Scientist: The target is a bacterial tRNA-specific adenosine deaminase, with this sequence: MTSSEDERLMRRALALAARAARQGDVPVGAVVVCDGMIVGRGYNRREQRQDATEHAEMMALRQASRRLGSWRLDRCDLYVTLEPCVMCAGAIIQSRIRSLVFGAKDPKAGACGSITSIEALSHNHVVSVQGGILAGASRALLLDFFRQRRAADRAEGCKARRRQKAVDKISQKAGPDQAAQE

The starting minibinder is: MKVFKFEDYEVYVSEEFVIVVKDEEVRFYLQLENGKVRVSEADAPPSEVEEVFEKVKEKYFKQ

The two are predicted to dock like this:
Amino acid sequence: MTSSEDERLMRRALALAARAARQGDVPVGAVVVCDGMIVGRGYNRREQRQDATEHAEMMALRQASRRLGSWRLDRCDLYVTLEPCVMCAGAIIQSRIRSLVFGAKDPKAGACGSITSIEALSHNHVVSVQGGILAGASRALLLDFFRQRRAADRAEGCKARRRQKAVDKISQKAGPDQAAQE
Amino acid sequence: MKVFKFEDYEVYVSEEFVIVVKDEEVRFYLQLENGKVRVSEADAPPSEVEEVFEKVKEKYFKQ
Repeated sequence: MTSSEDERLMRRALALAARAARQGDVPVGAVVVCDGMIVGRGYNRREQRQDATEHAEMMALRQASRRLGSWRLDRCDLYVTLEPCVMCAGAIIQSRIRSLVFGAKDPKAGACGSITSIEALSHNHVVSVQGGILAGASRALLLDFFRQRRAADRAEGCKARRRQKAVDKISQKAGPDQAAQE
Repeated sequence: MKVFKFEDYEVYVSEEFVIVVKDEEVRFYLQLENGKVRVSEADAPPSEVEEVFEKVKEKYFKQ
């Protein structure tokens, strides 16, 4: 129950994750901290930007570098609600981040202890890695997001099936339409 | 998930959780089961949690 600086900063990252969910993106949030100050903030905007690289970590790292005027973030710590993937783990290493603190593990794509440990491959820069900070809230957001996505996909499937039934009943001459794409 | 504002809170609610954000920080988090609180991770007084959850019930769940 003891509130810690890591938990406080993860609570900031979690608020950003909730923002991503509100905007229709996978709910991941991140902050970069230097000398006790947040110098970068990010949330997942892959759908918003239609760009596979627009992860929360990438946004936070870019903001931090811009604010500090340096690609070197070796006095900075990164807090992210979900274990980084291979791309973001590489970016964390390349930016010289001092420590990585993450919330929930990602068994399917996490590259900081799950499917691999990318940070262990670097011999020019060592990143301190810790997970599990407020993981319950992070998992809850993720599960709810994907549950809602599944419900939306089922509803679209039902609409497509209804259109196909109507087309089949009326005519057999029609070429493909949206109802037939299922 | 529904999102609504209440005073200076931004509240994110689903059937399985309530997440309450204030000042760009998660103030508290409630894990729900069948509309009832199963786990509470709050860094806030119990009376604050109860007050906000009553508002959530009014706006999201029917009594």

Colleague: All structures and binding outcomes here are computational estimates, and none has been measured.

Scientist: The first candidate is M1T. The binder's M1 rests against target A21, and its backbone hydrogen-bonds to target Q148. Is the variant predicted to bind less well than the starting design?

Colleague: Yes, far less well. No reliable bound arrangement emerges. Threonine may be too short or polar to replace methionine here.

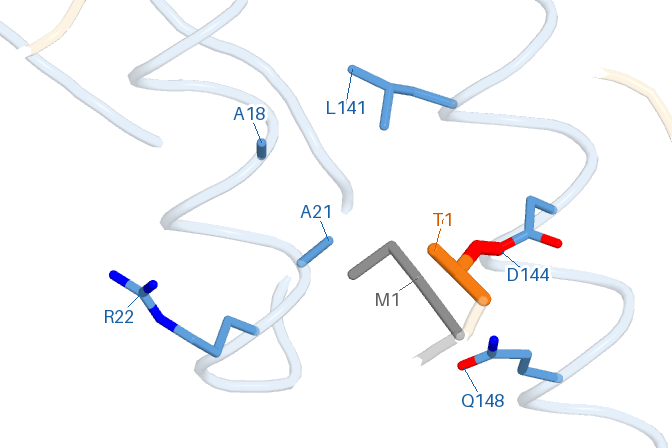
M1T near target A21, R22 and Q148, with the old side chain gray, the new one orange and target residues blue. These views use one predicted model apiece and draw its polar contacts as dashes; the description keeps to bonds found in a majority of the models.

Scientist: Binder F17, on strand 3, lies against target A140, L141 and D144. Might F17S be expected to bind more poorly?

Colleague: Yes, much more poorly, and its placement is uncertain. Serine probably leaves bare the largely nonpolar patch that the ring covers.

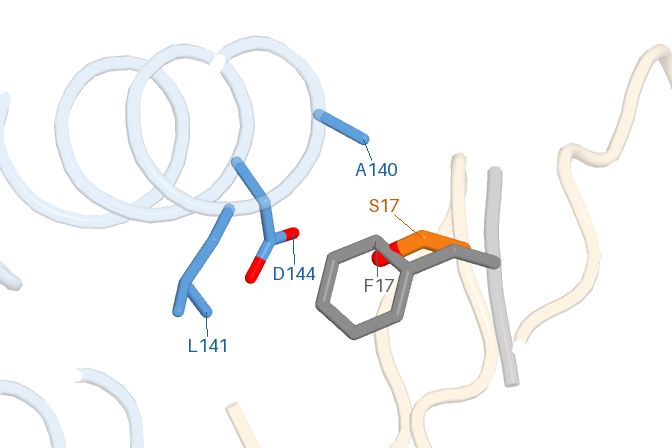
F17S beside target A140, L141 and D144.

Scientist: Binder Y12, on strand 2, contacts target A18 and R22. Characterise the predicted effect of Y12W.

Colleague: Strongly unfavourable, with no dependable model of the complex. The larger ring may not fit against this target helix.

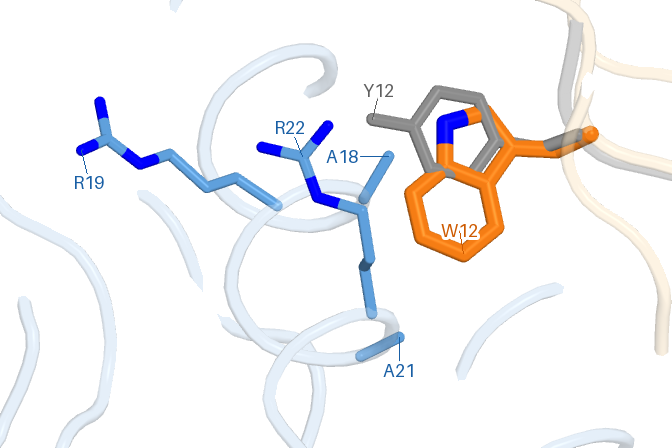
Y12W, laid onto the earlier design's pose, near target A18 and R22.

Scientist: Next is M1L+V3F+E24R. Besides M1's contacts, binder V3 touches target R22, while E24 makes salt bridges with target R12 and R41 and a backbone hydrogen bond to R12. Is this predicted to bind less well?

Colleague: No, about as well, so the starting design remains the running best. L1 keeps the bond to Q148 but leaves A21, and F3 still touches R22. R24 keeps the backbone bond but puts positive charge near R41. Binder E10 also loses its salt bridge to R22. These salt bridges look dispensable in this combination, though the substitutions could offset one another.

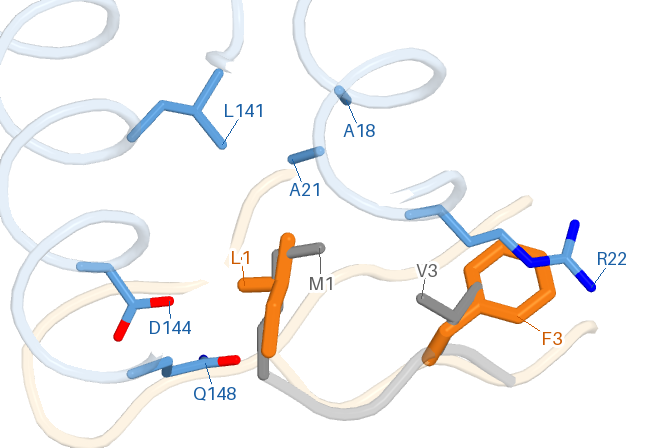
M1L and V3F near target A21, R22 and Q148.

Scientist: M1E+E10D+S14Y changes M1 again, along with binder E10, which pairs with target R22, and S14, which hydrogen-bonds to target D144. Might it be expected to bind more poorly?

Colleague: Yes, far more poorly, without a convincing docking position. A charged first residue, a shorter acid or a bulky ring could each be responsible.

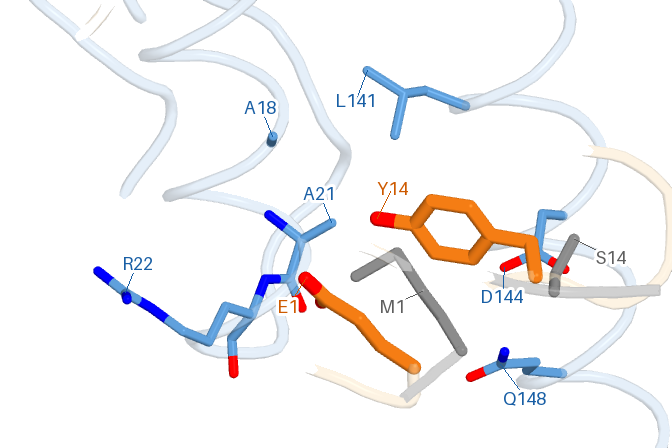
M1E and S14Y, laid onto the earlier design's pose, near target A21, D144 and Q148.

Scientist: Binder I19, on strand 3, touches target L141. Characterise the predicted effect of I19V.

Colleague: Binding suffers greatly, and the complex is poorly defined. Valine is only one carbon smaller, which suggests this hydrophobic contact needs the reach.

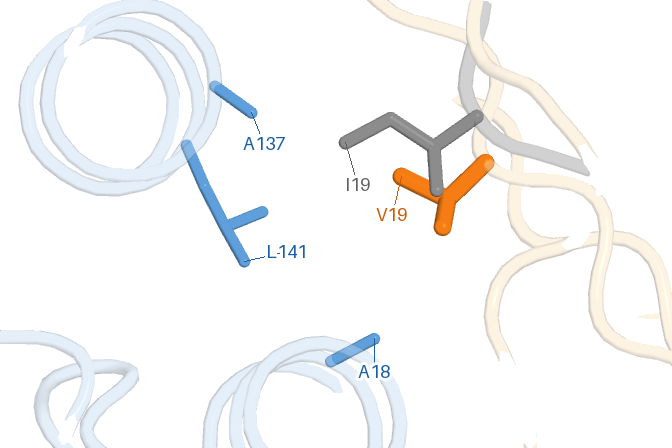
I19V near target A18, A137 and L141.

Scientist: S14L replaces only the binder serine that bonds to target D144. Is it predicted to bind less well?

Colleague: Yes, less well, with no trustworthy placement. Leucine's side chain cannot donate a hydrogen bond, so it probably makes a poor neighbour for the carboxylate.

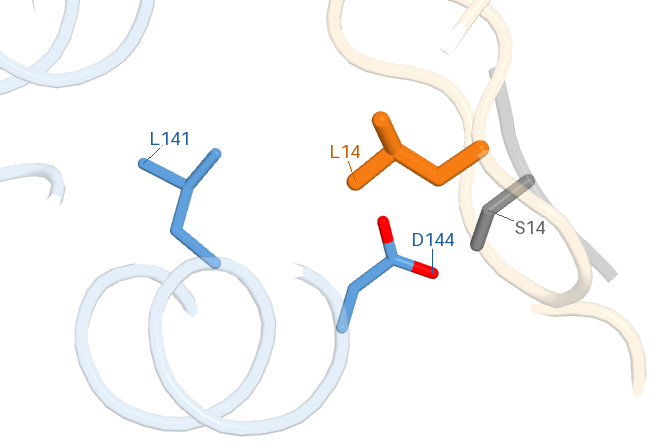
S14L beside target L141 and D144.

Scientist: E24Y changes the binder's loop glutamate that pairs with target R12 and R41. Might it be expected to bind more poorly?

Colleague: Yes, by a wide margin, and no clear binding mode appears. Lost charge alone is an unlikely explanation, since arginine is tolerated here alongside other substitutions. The rigid ring may suit this loop less than a flexible chain does.

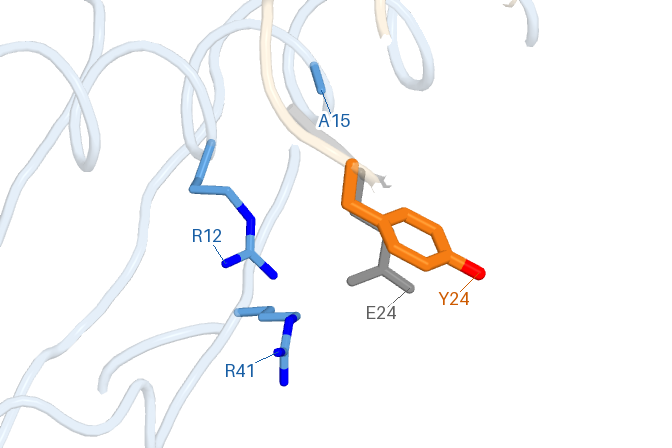
E24Y near target R12, A15 and R41.

Scientist: Binder E41, on strand 5, only grazes target R11 and L134. Characterise the predicted effect of E41I.

Colleague: Favourable: binding improves, and this becomes the running best. I41 settles against both residues, plausibly because a nonpolar side chain suits leucine and the hydrocarbon stem of arginine. Binder E25 and D43 gain salt bridges to R11, and D43 also nestles against it, while binder Y29 slips off target G136.

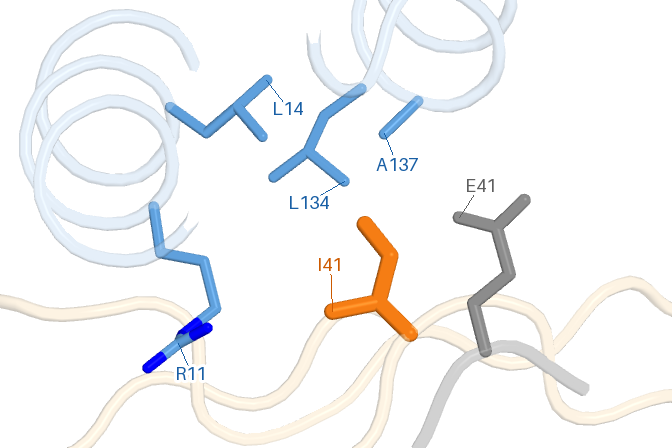
E41I near target R11, L14, L134 and A137.

Scientist: On that background comes E25K+V26L+Y29R, all on strand 4. Binder E25 touches target R11 and R12 and forms a salt bridge with R11. V26 hydrogen-bonds to R11 through its backbone and contacts target R11, L14 and A15. Y29 meets target A137. Is this predicted to bind less well than the running best?

Colleague: Yes, far less well, and where it would sit is unclear. Added positive charge near the target's arginines or crowding by leucine might explain it, but no substitution is isolated.

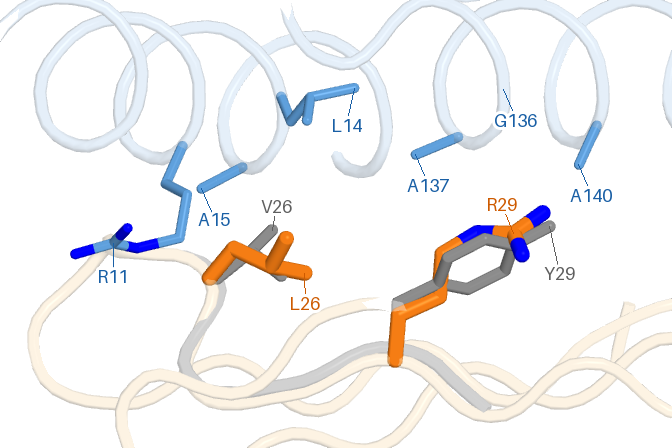
V26L and Y29R, laid onto the earlier design's pose, near target R11, L14, A15 and A137.

Scientist: Now S14N+V21T+D43N. Binder S14 currently hydrogen-bonds to target D144 and R147, V21 touches target A15, and D43 lies against target R11 with a salt bridge. Might this be expected to bind more poorly?

Colleague: No, it should bind far better, and all three substitutions join E41I in the running best. N14 bonds to D144 but not R147, T21 still meets A15, and N43 touches R11 without the salt bridge. Binder Y29 regains target G136, while V26 loses A15 and part of its hydrogen bonding to R11. Asparagine plausibly suits D144 as a compact donor, but the contacts don't explain so large a gain, and no single substitution can take credit.

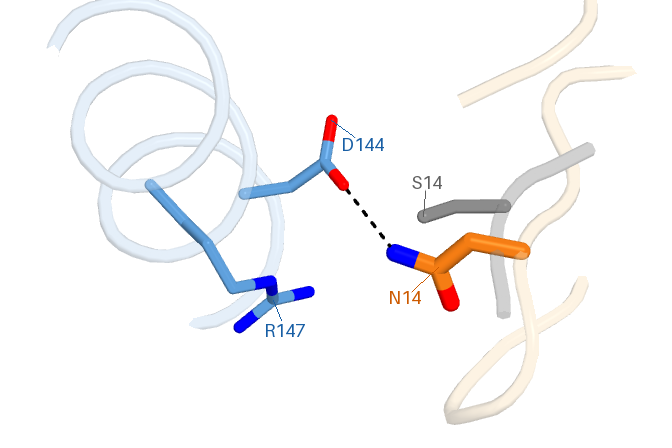
S14N beside target D144 and R147.

Scientist: Binder K22, on strand 3, and K55 and K62, on the helix, make no lasting target contact. Characterise the predicted effect of K22R+K55E+K62N.

Colleague: Neutral, so it is not carried forward. The replacements also stay clear of the target, which probably explains why even a charge reversal matters little.

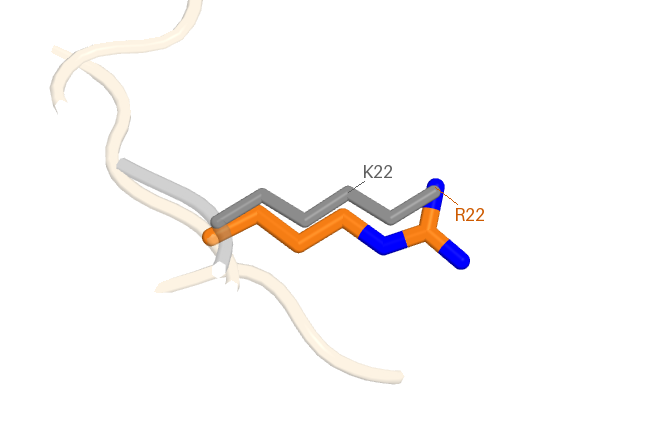
K22R, with no target residue close enough to draw.

Scientist: Binder S40, on strand 5, has no consistent partner on the target. Is S40E predicted to bind less well?

Colleague: No, about as well, and the running best stands. E40 finds no partner either, despite neighbouring I41, probably because adjacent strand residues point opposite ways.

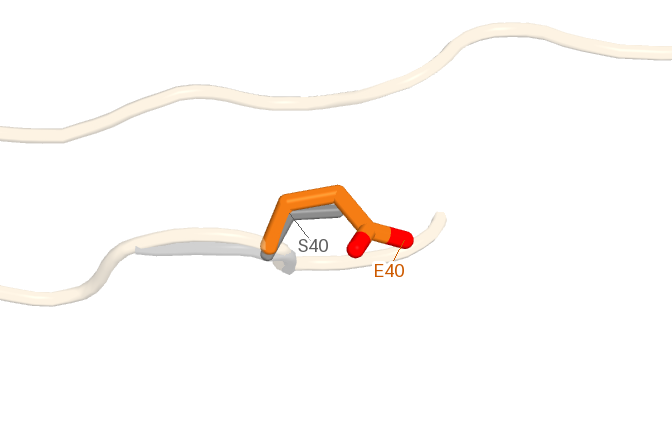
S40E, with no target residue near enough to show.

Scientist: Binder E16, in a loop, forms a salt bridge with target R147. Might E16V be expected to bind more poorly?

Colleague: No, binding should be similar, and E16 stays. V16 leans on target D144, R147 and Q148, and binder M1, I19 and V26 pick up target R22, A18 and A15, respectively. However, binder Y12 and N14 lose their hydrogen bonds to R22 and D144, and F17 leaves target A140. New packing may balance the losses.

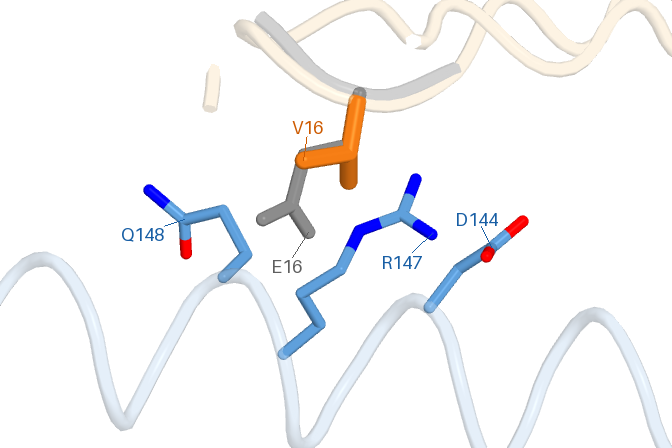
E16V, with the old binder laid onto the new pose, beside target D144, R147 and Q148.

Scientist: In K5R+I19L+R27K, binder I19 touches target L141, while K5 and R27 have no stable contacts. Characterise the predicted effect.

Colleague: Binding is essentially unaltered, so the running best holds. L19 keeps L141, and K27 stays unengaged. R5 brings like charge near target R22, which binder V3 no longer touches. Given the valine result, size may matter more than branching at position 19.

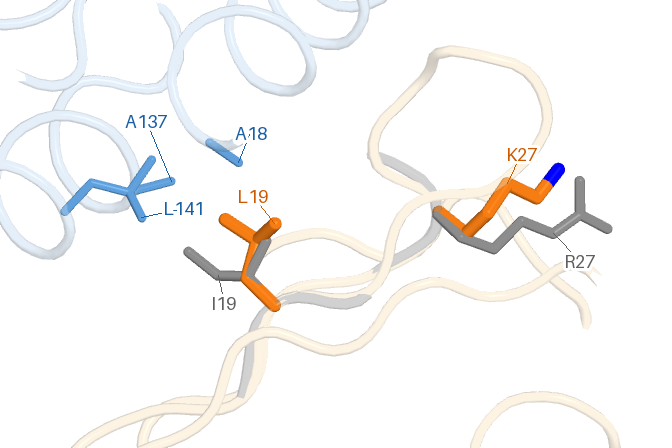
I19L and R27K, with target A18, A137 and L141.

Scientist: Binder R38, on strand 5, doesn't regularly meet the target. Is R38K predicted to bind less well?

Colleague: No, about the same, and it is not kept. Lysine preserves the charge and likewise makes no steady contact.

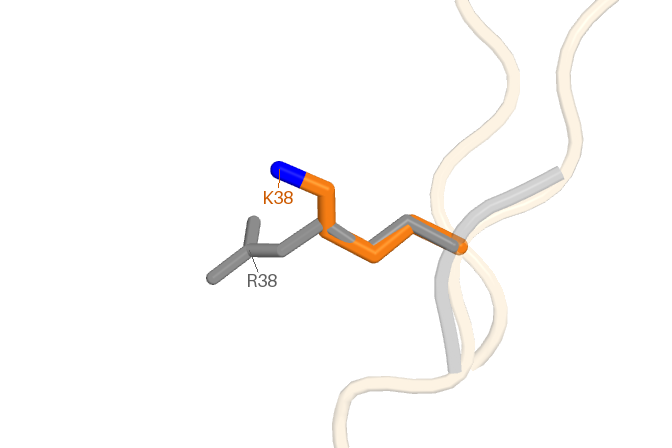
R38K, with no target residue within drawing range.

Scientist: Consider V3T+F17Y+I41M. Binder V3 touches target R22, F17 covers target A140, L141 and D144, and I41 meets target R11 and L134. Might it be expected to bind more poorly?

Colleague: Yes, poorer binding is expected. T3 keeps R22, but Y17 loses A140, and M41 trades L134 for target A137. Binder N14 loses its bond to D144 and touches target Q148, while E16 approaches the like-charged D144. Binder M1 gains R22, but Y12 loses its bond there, and V26 no longer rests against R11. Looser hydrophobic fit may contribute, though the cause cannot be assigned to one substitution.

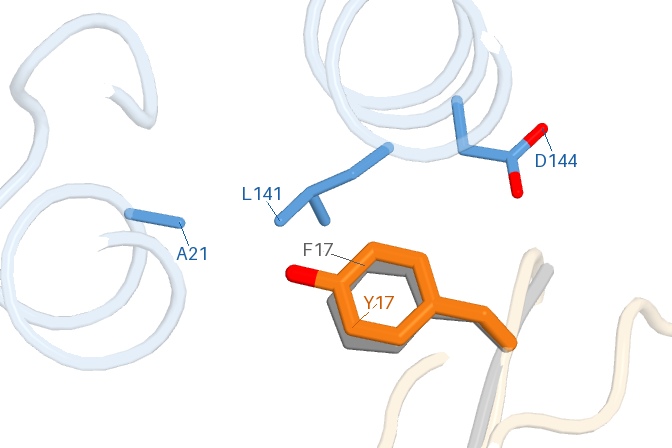
F17Y, with the old binder laid onto the new pose, near target A21, L141 and D144.

Scientist: Which design is best overall?

Colleague: The one carrying S14N+V21T+E41I+D43N, predicted to bind far better than the start, with a confidently modelled interface: MKVFKFEDYEVYVNEEFVIVTKDEEVRFYLQLENGKVRVSIANAPPSEVEEVFEKVKEKYFKQ

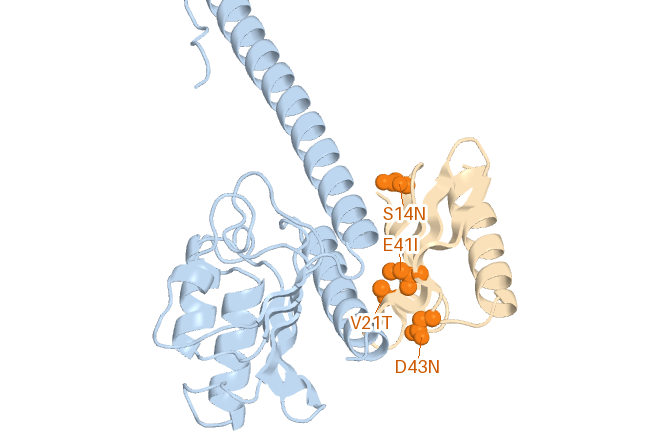
The final complex, with the target pale blue, the binder pale orange and side chains that differ from the start as orange spheres.

Scientist: What does this target want from a binder?

Colleague: The predictions favour a sheet that lays well-fitted side chains across the target's helices. That means phenylalanine at binder position 17 and isoleucine or leucine at 19 against target L141, tyrosine at 12 against target A18 and R22, and isoleucine at 41 against target R11 and L134. Binder V26 holds target R11 and L14, while Y29 covers target G136, A137 and A140.

They also favour a compact hydrogen-bond donor at 14 for target D144, with N14, T21 and N43 supported as a set. Binder E10, E16, E24 and E25 complement target R22, R147, R12 and R11, respectively, although several salt bridges appear replaceable.

Avoid shrinking binder positions 17 or 19, and avoid threonine at 1, tryptophan at 12, leucine at 14 and tyrosine at 24. The combination that makes strand 4 more positive also fares badly, while substitutions away from the interface make little predicted difference.